Mutating a minibinder against a DUF2171 domain-containing protein from Chloroflexota

Target sequence: MRESNQVMEEKIMVDGRIHLPKPNPAPQEIQRGMKVMSSDGREVGFVAAVIIQKETDSVTHILLGHIPVTPDYRRIPVTLVENVDEDTVFLNIIHQAVDKLAVHQPD

Starting minibinder, 82 residues: MSKILDAIVQIGNLKVPVEVNASFKSMSELYDAIREEAEKKTGKKFDDRNYKIFFELNGKPYLLEFENGSDYILFFQQEPVQ

Modelled complex:
């Protein structure tokens, strides 16, 4: 277990903003309504939720929502995020690979 | 720099409004504050992770749920809860 200093950089709620953890080149804020783009330029959905690991208080996954809305979400590990800009999350995988990601269901 | 965060803890059909100090540094700290206040208001222990927490932060509504036994799931809401 690391000492307390390491955890400060991964805290997500410092200013009411949610930030992705390293190793992304720069801290990236996740906000409601961001669209999600595959590496081949397809809009695959939107950011519906984040999964926060209890032990580290850091984001581990994004839940991808569909347009139109369905009850199912795709679980996107944050390691598959290439970059985040003001309104878009860019993935490092093509849209076909997104379709193979685990589905999040309420169980 | 403290502010008050209003939350609703939903357990089945029961909705418990709570107010907590919004000076939290982690989701665990936020959750603990909300749980403790809800337990105080109801006299019940809230160890069951089958409940939902609705709150607003910086004008943006959120729903906090728990994945079975381990993680927080923070949904971005479009509207306040029903």
């Amino acid at each position: 277990m690391r000492e307390s200093n390491q955890v400060m950089e991964e805290k997500i709620m410092v200013d009411g903003r949610i930030h992705l953890p390293k190793p992304n080149p720069a801290p990236q804020e996740i906000q409601r309504g961001m669209k999600v783009m595959s590496s081949d330029g397809r809009e695959v959905g939107f950011v519906a939720a984040v999964i926060i690991q209890k032990e580290t208080d850091s984001v581990t996954h994004i839940l991808l929502g569909h347009i139109p809305v369905t009850p199912d979400y795709r679980r996107i590990p944050v390691t598959l995020v290439e970059n985040v800009d003001e309104d878009t999350v860019f993935l490092n995988i093509i849209h076909q690979a997104v379709d193979k990601l685990a589905v999040h269901q309420p169980d | 720099m403290s502010k008050i965060l209003d939350a609703i803890v939903q357990i089945g059909n029961l909705k418990v409004p709570v107010e907590v100090n919004a000076s939290f540094k982690s989701m665990s700290e936020l959750y603990d504050a909300i749980r403790e206040e809800a337990e105080k208001k109801t006299g019940k222990k809230f160890d069951d992770r089958n409940y939902k927490i609705f709150f607003e932060l910086n004008g943006k509504p959120y729903l906090l749920e728990f994945e079975n036994g381990s993680d927080y799931i923070l949904f971005f809401q479009q509207e306040p809860v029903q």

The site centred on the target strand from V47 to Q53, flanked by I18, Q31, R32, L63, Y73 and R75. In the starting design, binder Y72, L74 and F76 formed backbone hydrogen bonds with target I52, V50 and A48, respectively, pairing two strands side by side. Every structure and binding outcome here was computed, and nothing was measured. Each mutant was built from and compared with the template, the best design up to that point.

F24W/P61S ranked worse. Binder F24, in a loop, had made no consistent target contact, and P61, in a strand, only grazed target R32. The mutant could not be placed reliably on the target, and the sparse old contacts did not explain the loss.

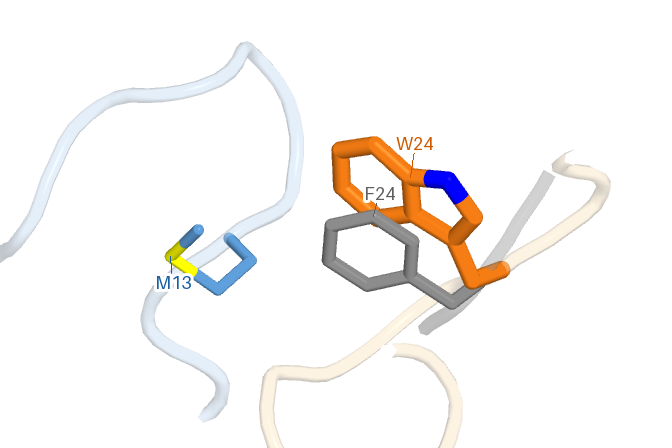
F24W near target M13, with the mutant laid onto the earlier pose; in close-ups the old side chain is gray, the new one orange and target residues blue. Only one of the repeated predictions is pictured each time, with dashes for its possible hydrogen bonds; a bond that most other predictions lack is treated as absent in the text.

With F24I/F76M, predicted affinity was lower. Binder F76 had nestled among target I18, Q31, R32 and V47 to V50, whereas the mutant's pose was uncertain. Flexible methionine may have filled that space less well than a flat ring, though F24I could have contributed.

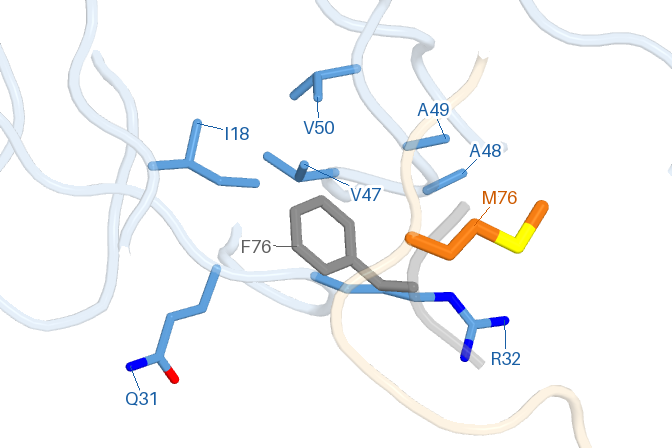
F76M with target I18, Q31, R32 and V47 to V50.

The modelled interface deteriorated with L57K/L74V. Binder L57 had rested against target M13 and G16, and L74 against target V50. No dependable pose emerged. Lysine brought charge to a nonpolar contact and valine shortened another, so either could have been responsible.

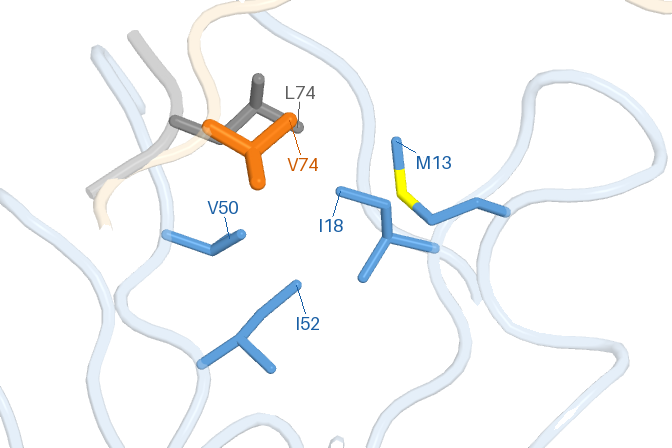
L74V with target M13, I18, V50 and I52.

L74I/F76Y ranked far worse. Both binder positions lay on the pairing strand, opposite target V50 and A48, and the new arrangement was unresolved. The mutations stayed largely hydrophobic, which suggested that shape, or the added hydroxyl, mattered here.

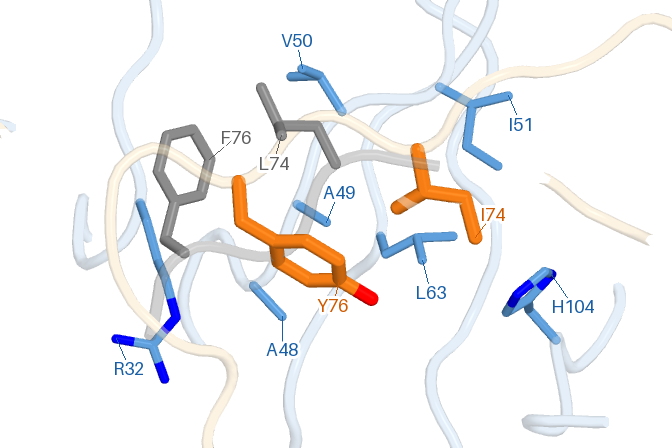
L74I/F76Y with target R32, A48 to I51, L63 and H104.

For K25Y/I73H, predicted affinity was much lower. Binder K25, in a loop, had brushed target D57, while I73, on the pairing strand, lightly met target A49, V50, L63 and H104. The mutant lacked a trustworthy pose. Polar histidine may have suited that mostly nonpolar surface poorly, but its effect was not separated from K25Y.

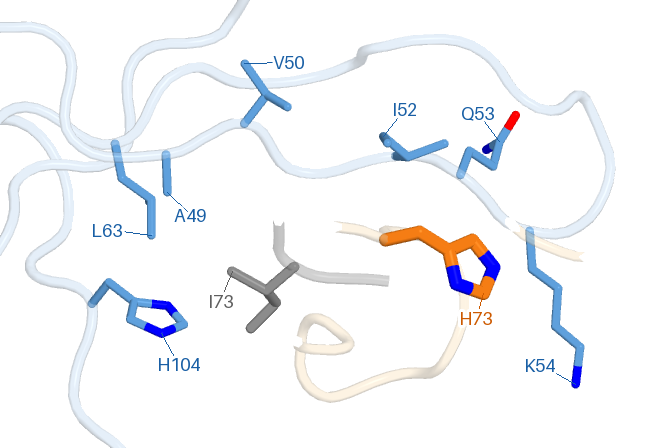
I73H, laid onto the earlier pose, with target A49, V50, I52 to K54, L63 and H104.

Y62M ranked far worse. The binder tyrosine, on a neighbouring strand, had only skimmed target G16, yet without it the complex was no longer modelled with confidence. So faint a contact did not account for this; the ring may have supported the binder's own sheet.

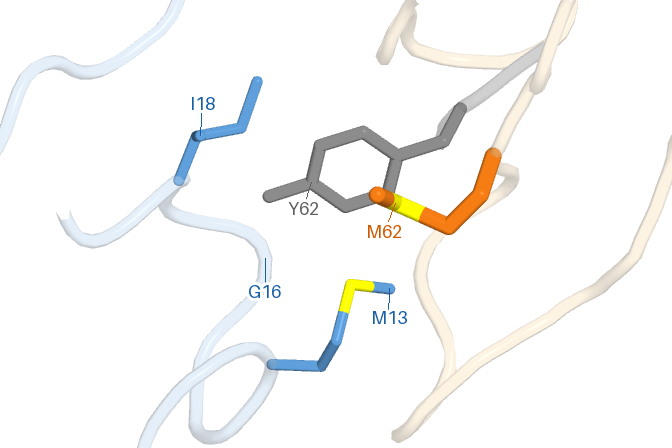
Y62M with target M13, G16 and I18.

F76Y on its own lowered predicted affinity. The pose was again uncertain, although only a hydroxyl had been added to the ring lying against target I18, V47 and V50. Those surroundings may have offered it neither room nor a hydrogen-bond partner.

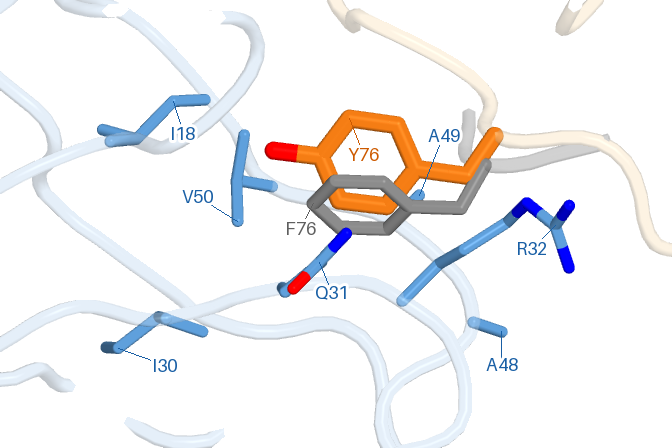
F76Y with target I18, I30 to R32 and A48 to V50.

F75N made the modelled interface deteriorate. Binder F75, on the pairing strand, had covered target A49, L63 and Y73, and no reliable pose was found with asparagine. A small polar amide probably made a poor cover for this hydrophobic patch.

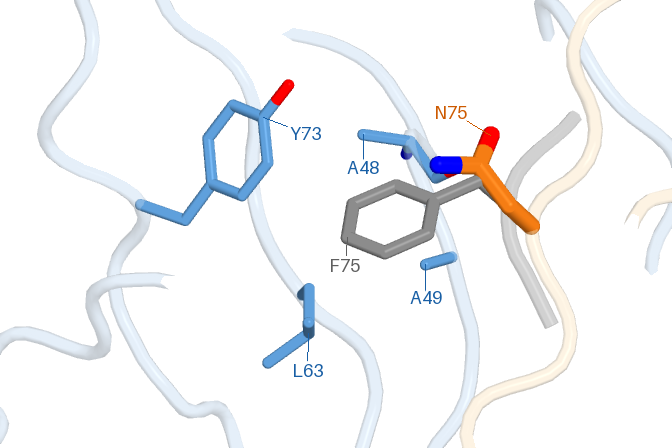
F75N with target A48, A49, L63 and Y73.

F75W ranked far better. Tryptophan kept the contacts with target A49, L63 and Y73 and extended them to target A48 and H104. Its broader ring apparently covered more of the patch, outweighing the loss of a backbone hydrogen bond between binder M27 and target D57. This mutant became the template.

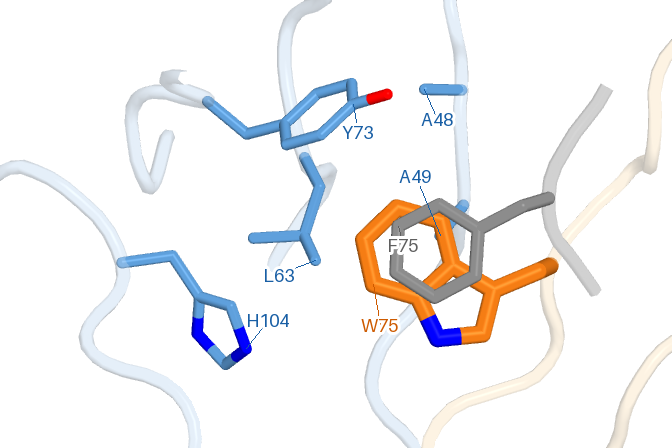
F75W with target A48, A49, L63, Y73 and H104.

Predicted affinity was much lower for K3A/Y62E. Binder position 3, in a loop, went from no consistent contact to grazing target R2, and position 62 only brushed target R32 before and after. These contacts explained little, but the loss of Y62 echoed Y62M.

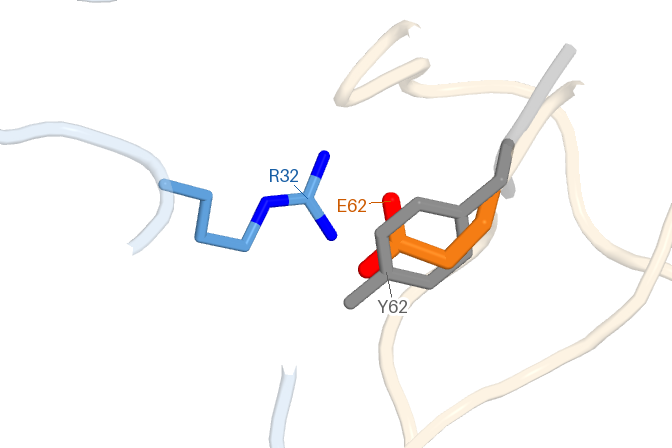
Y62E with target R32.

With Y72R/L74E, the modelled interface deteriorated sharply. On the pairing strand, binder Y72 had lain against target I52 and K54, and L74 against target I18 and V50. The mutant could not be positioned with confidence. Arginine may have been repelled by the target lysine, and burying glutamate among hydrophobic residues would probably have been costly.

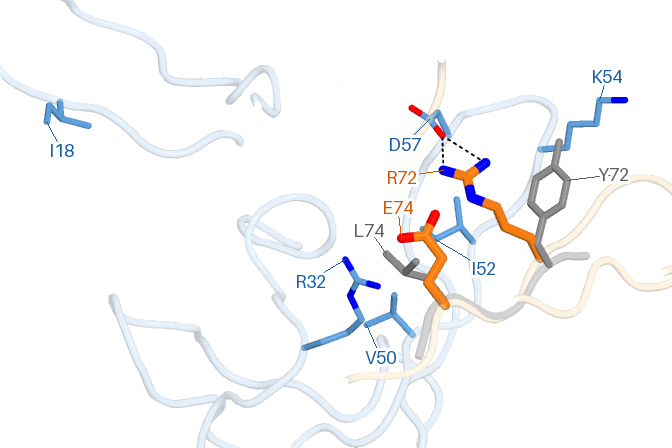
Y72R/L74E with target I18, R32, V50, I52, K54 and D57.

D71T/Q78D ranked better. Binder D71 had contacted target I51, and threonine reached target I52 as well, while loop position 78 had no lasting contact in either form. Uncharged, strand-favoring threonine plausibly suited those isoleucines, although neither mutation was tested alone. Both were carried into the template.

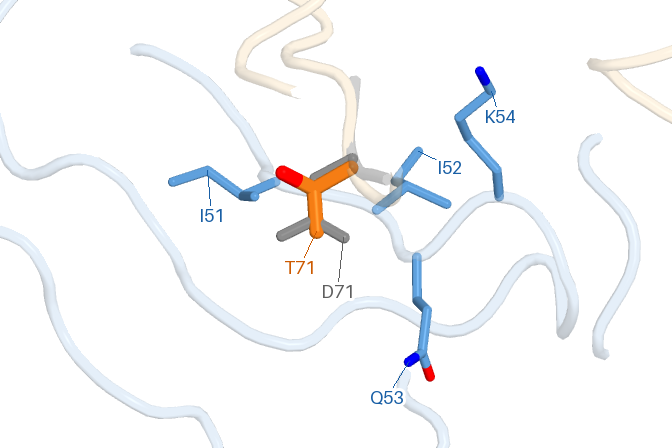
D71T with target I51 to K54.

K25Q/Q82E left predicted affinity about the same. Binder position 25 went from skimming target K11 to skimming K11 and I12, and the terminal residue lost a faint contact with target P106. Binder Q77 gained a backbone hydrogen bond to target R32, while binder E67 lost its salt bridge with target R75. The template was kept.

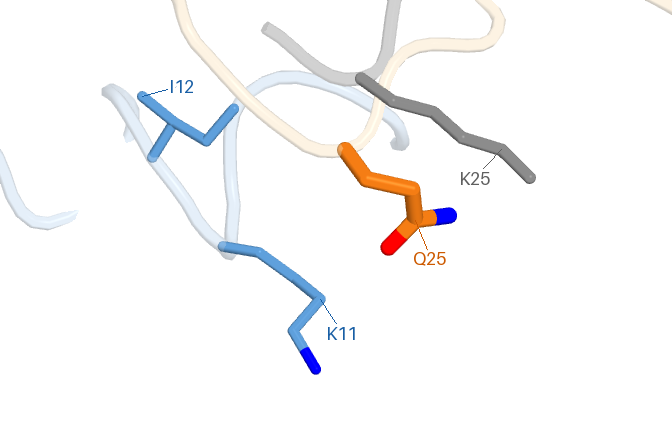
K25Q with target K11 and I12.

W75I ranked far worse. Of the patch tryptophan had covered, isoleucine retained only target A49. Binder T71 also lost its contact with target I51, and binder F76 a backbone hydrogen bond to target R32. Together with F75N and F75W, this suggested that the position needed a broad aromatic face, beyond simple hydrophobicity.

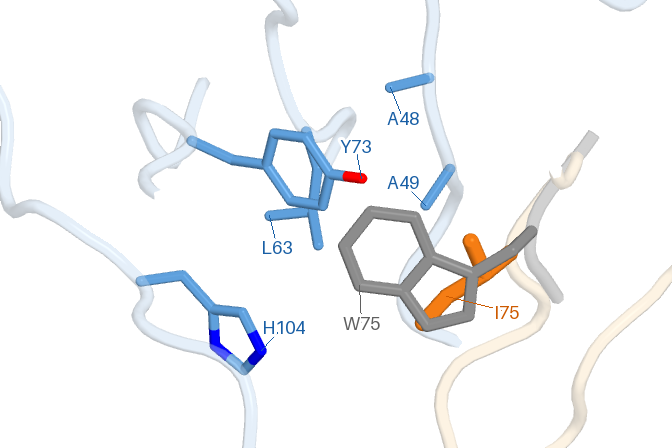
W75I with target A48, A49, L63, Y73 and H104.

The modelled interface deteriorated greatly with A22T/Y62E. Binder loop position 22 lost a slight contact with target V14, while E62 formed a salt bridge with target R32 and binder Q77 regained its hydrogen bond there. However, binder E67 and T71 parted from target R75 and I51, respectively. The new charge pair did not rescue the mutant, and every replacement of Y62 had now accompanied a large decline.

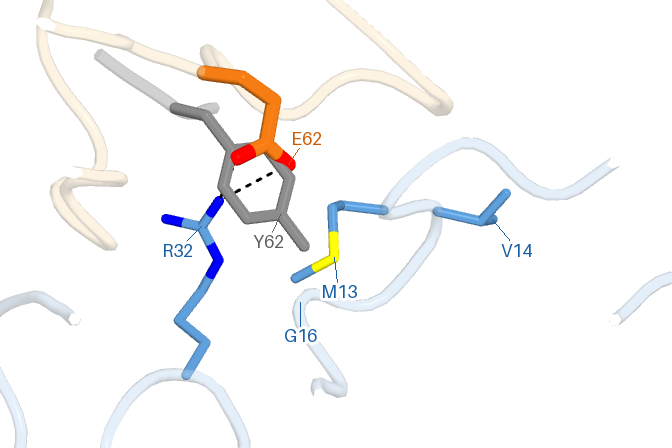
Y62E with target M13, V14, G16 and R32.

Y31W ranked about level with the template, which was retained. Binder Y31, in a helix, had leaned on target K54, whereas tryptophan made no consistent contact; elsewhere, binder E67 came against target H104. The helix contact seemed dispensable, or its loss was offset.

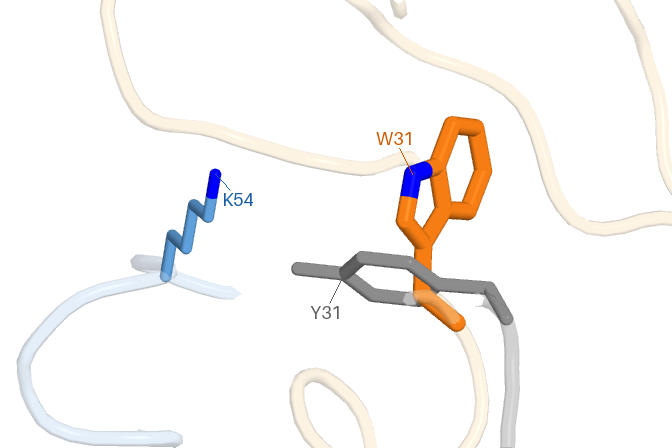
Y31W with target K54.

Predicted affinity was higher with F66L/V81I. Both positions actually lost contact: binder strand residue 66 now only grazed target K54, and loop residue 81 left target P71 and Y73. Binder T71 lost target I51, and binder F76 lost target V50 and its hydrogen bond to target R32. Meanwhile binder F24, Y62 and L74 all closed around target M13. That hydrophobic cluster may have supplied the gain, which could not be assigned to either mutation alone. The pair joined the template.

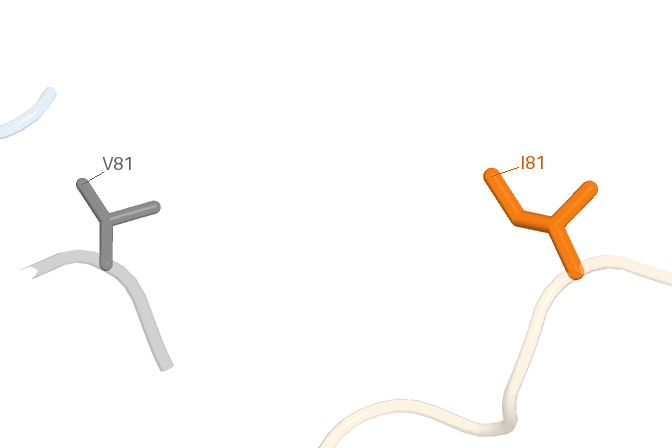
V81I, with the old binder laid onto the new pose and no target residue close enough to be drawn.

I73V left the modelled interface essentially unchanged in rank. Valine kept the same light contacts with target A49, V50, I51, L63 and H104, so the extra methyl group of isoleucine appeared to add little. New hydrogen bonds from binder E67 to target H104 and from binder N68 to target D107 brought no clear gain, and the template stood.

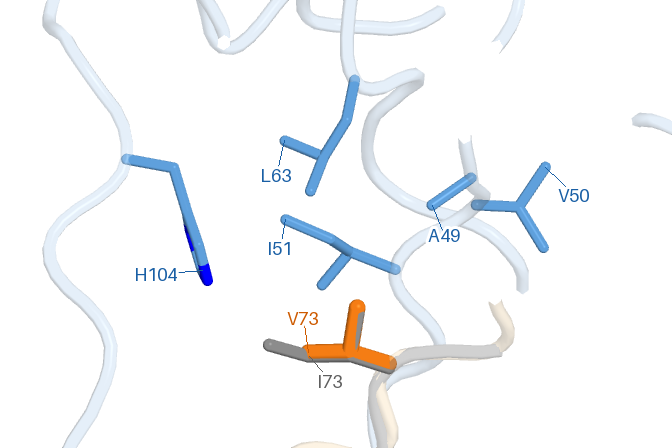
I73V with target A49 to I51, L63 and H104.

The best design carried F66L/D71T/F75W/Q78D/V81I. It ranked far better than the start, and its interface was predicted with confidence.

Final sequence: MSKILDAIVQIGNLKVPVEVNASFKSMSELYDAIREEAEKKTGKKFDDRNYKIFFELNGKPYLLELENGSTYILWFQDEPIQ

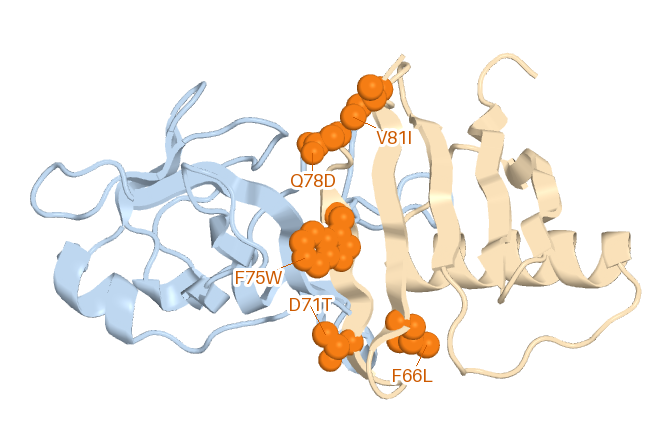
The final complex, with the target pale blue, the binder pale orange and side chains that differ from the start as orange spheres.

Overall, the predictions favored a binder strand paired with the target's, through backbone hydrogen bonds from binder S70, Y72, L74 and F76 to target K54, I52, V50 and A48. The clearest side-chain preferences were tryptophan at binder 75, spanning target A48, A49, L63, Y73 and H104, and phenylalanine at binder 76, beside target I18, I30 to R32 and V47 to A49. Tyrosine was favored at binder 62, which ended up surrounding target M13 together with binder F24, L57 and L74. Tyrosine at binder 72, leucine at 74 and threonine at 71 were supported only by paired mutations, while 73 accepted isoleucine or valine.

The predictions disfavored smaller, nonaromatic residues at binder 75, a hydroxyl on the ring at 76, and replacing Y62, even when that created a salt bridge. Mutants that put charge at the hydrophobic contacts of binder 57, 72 and 74 also fared poorly. Close aromatic and aliphatic packing around the paired strands appeared to matter more than extra polar contacts at the rim.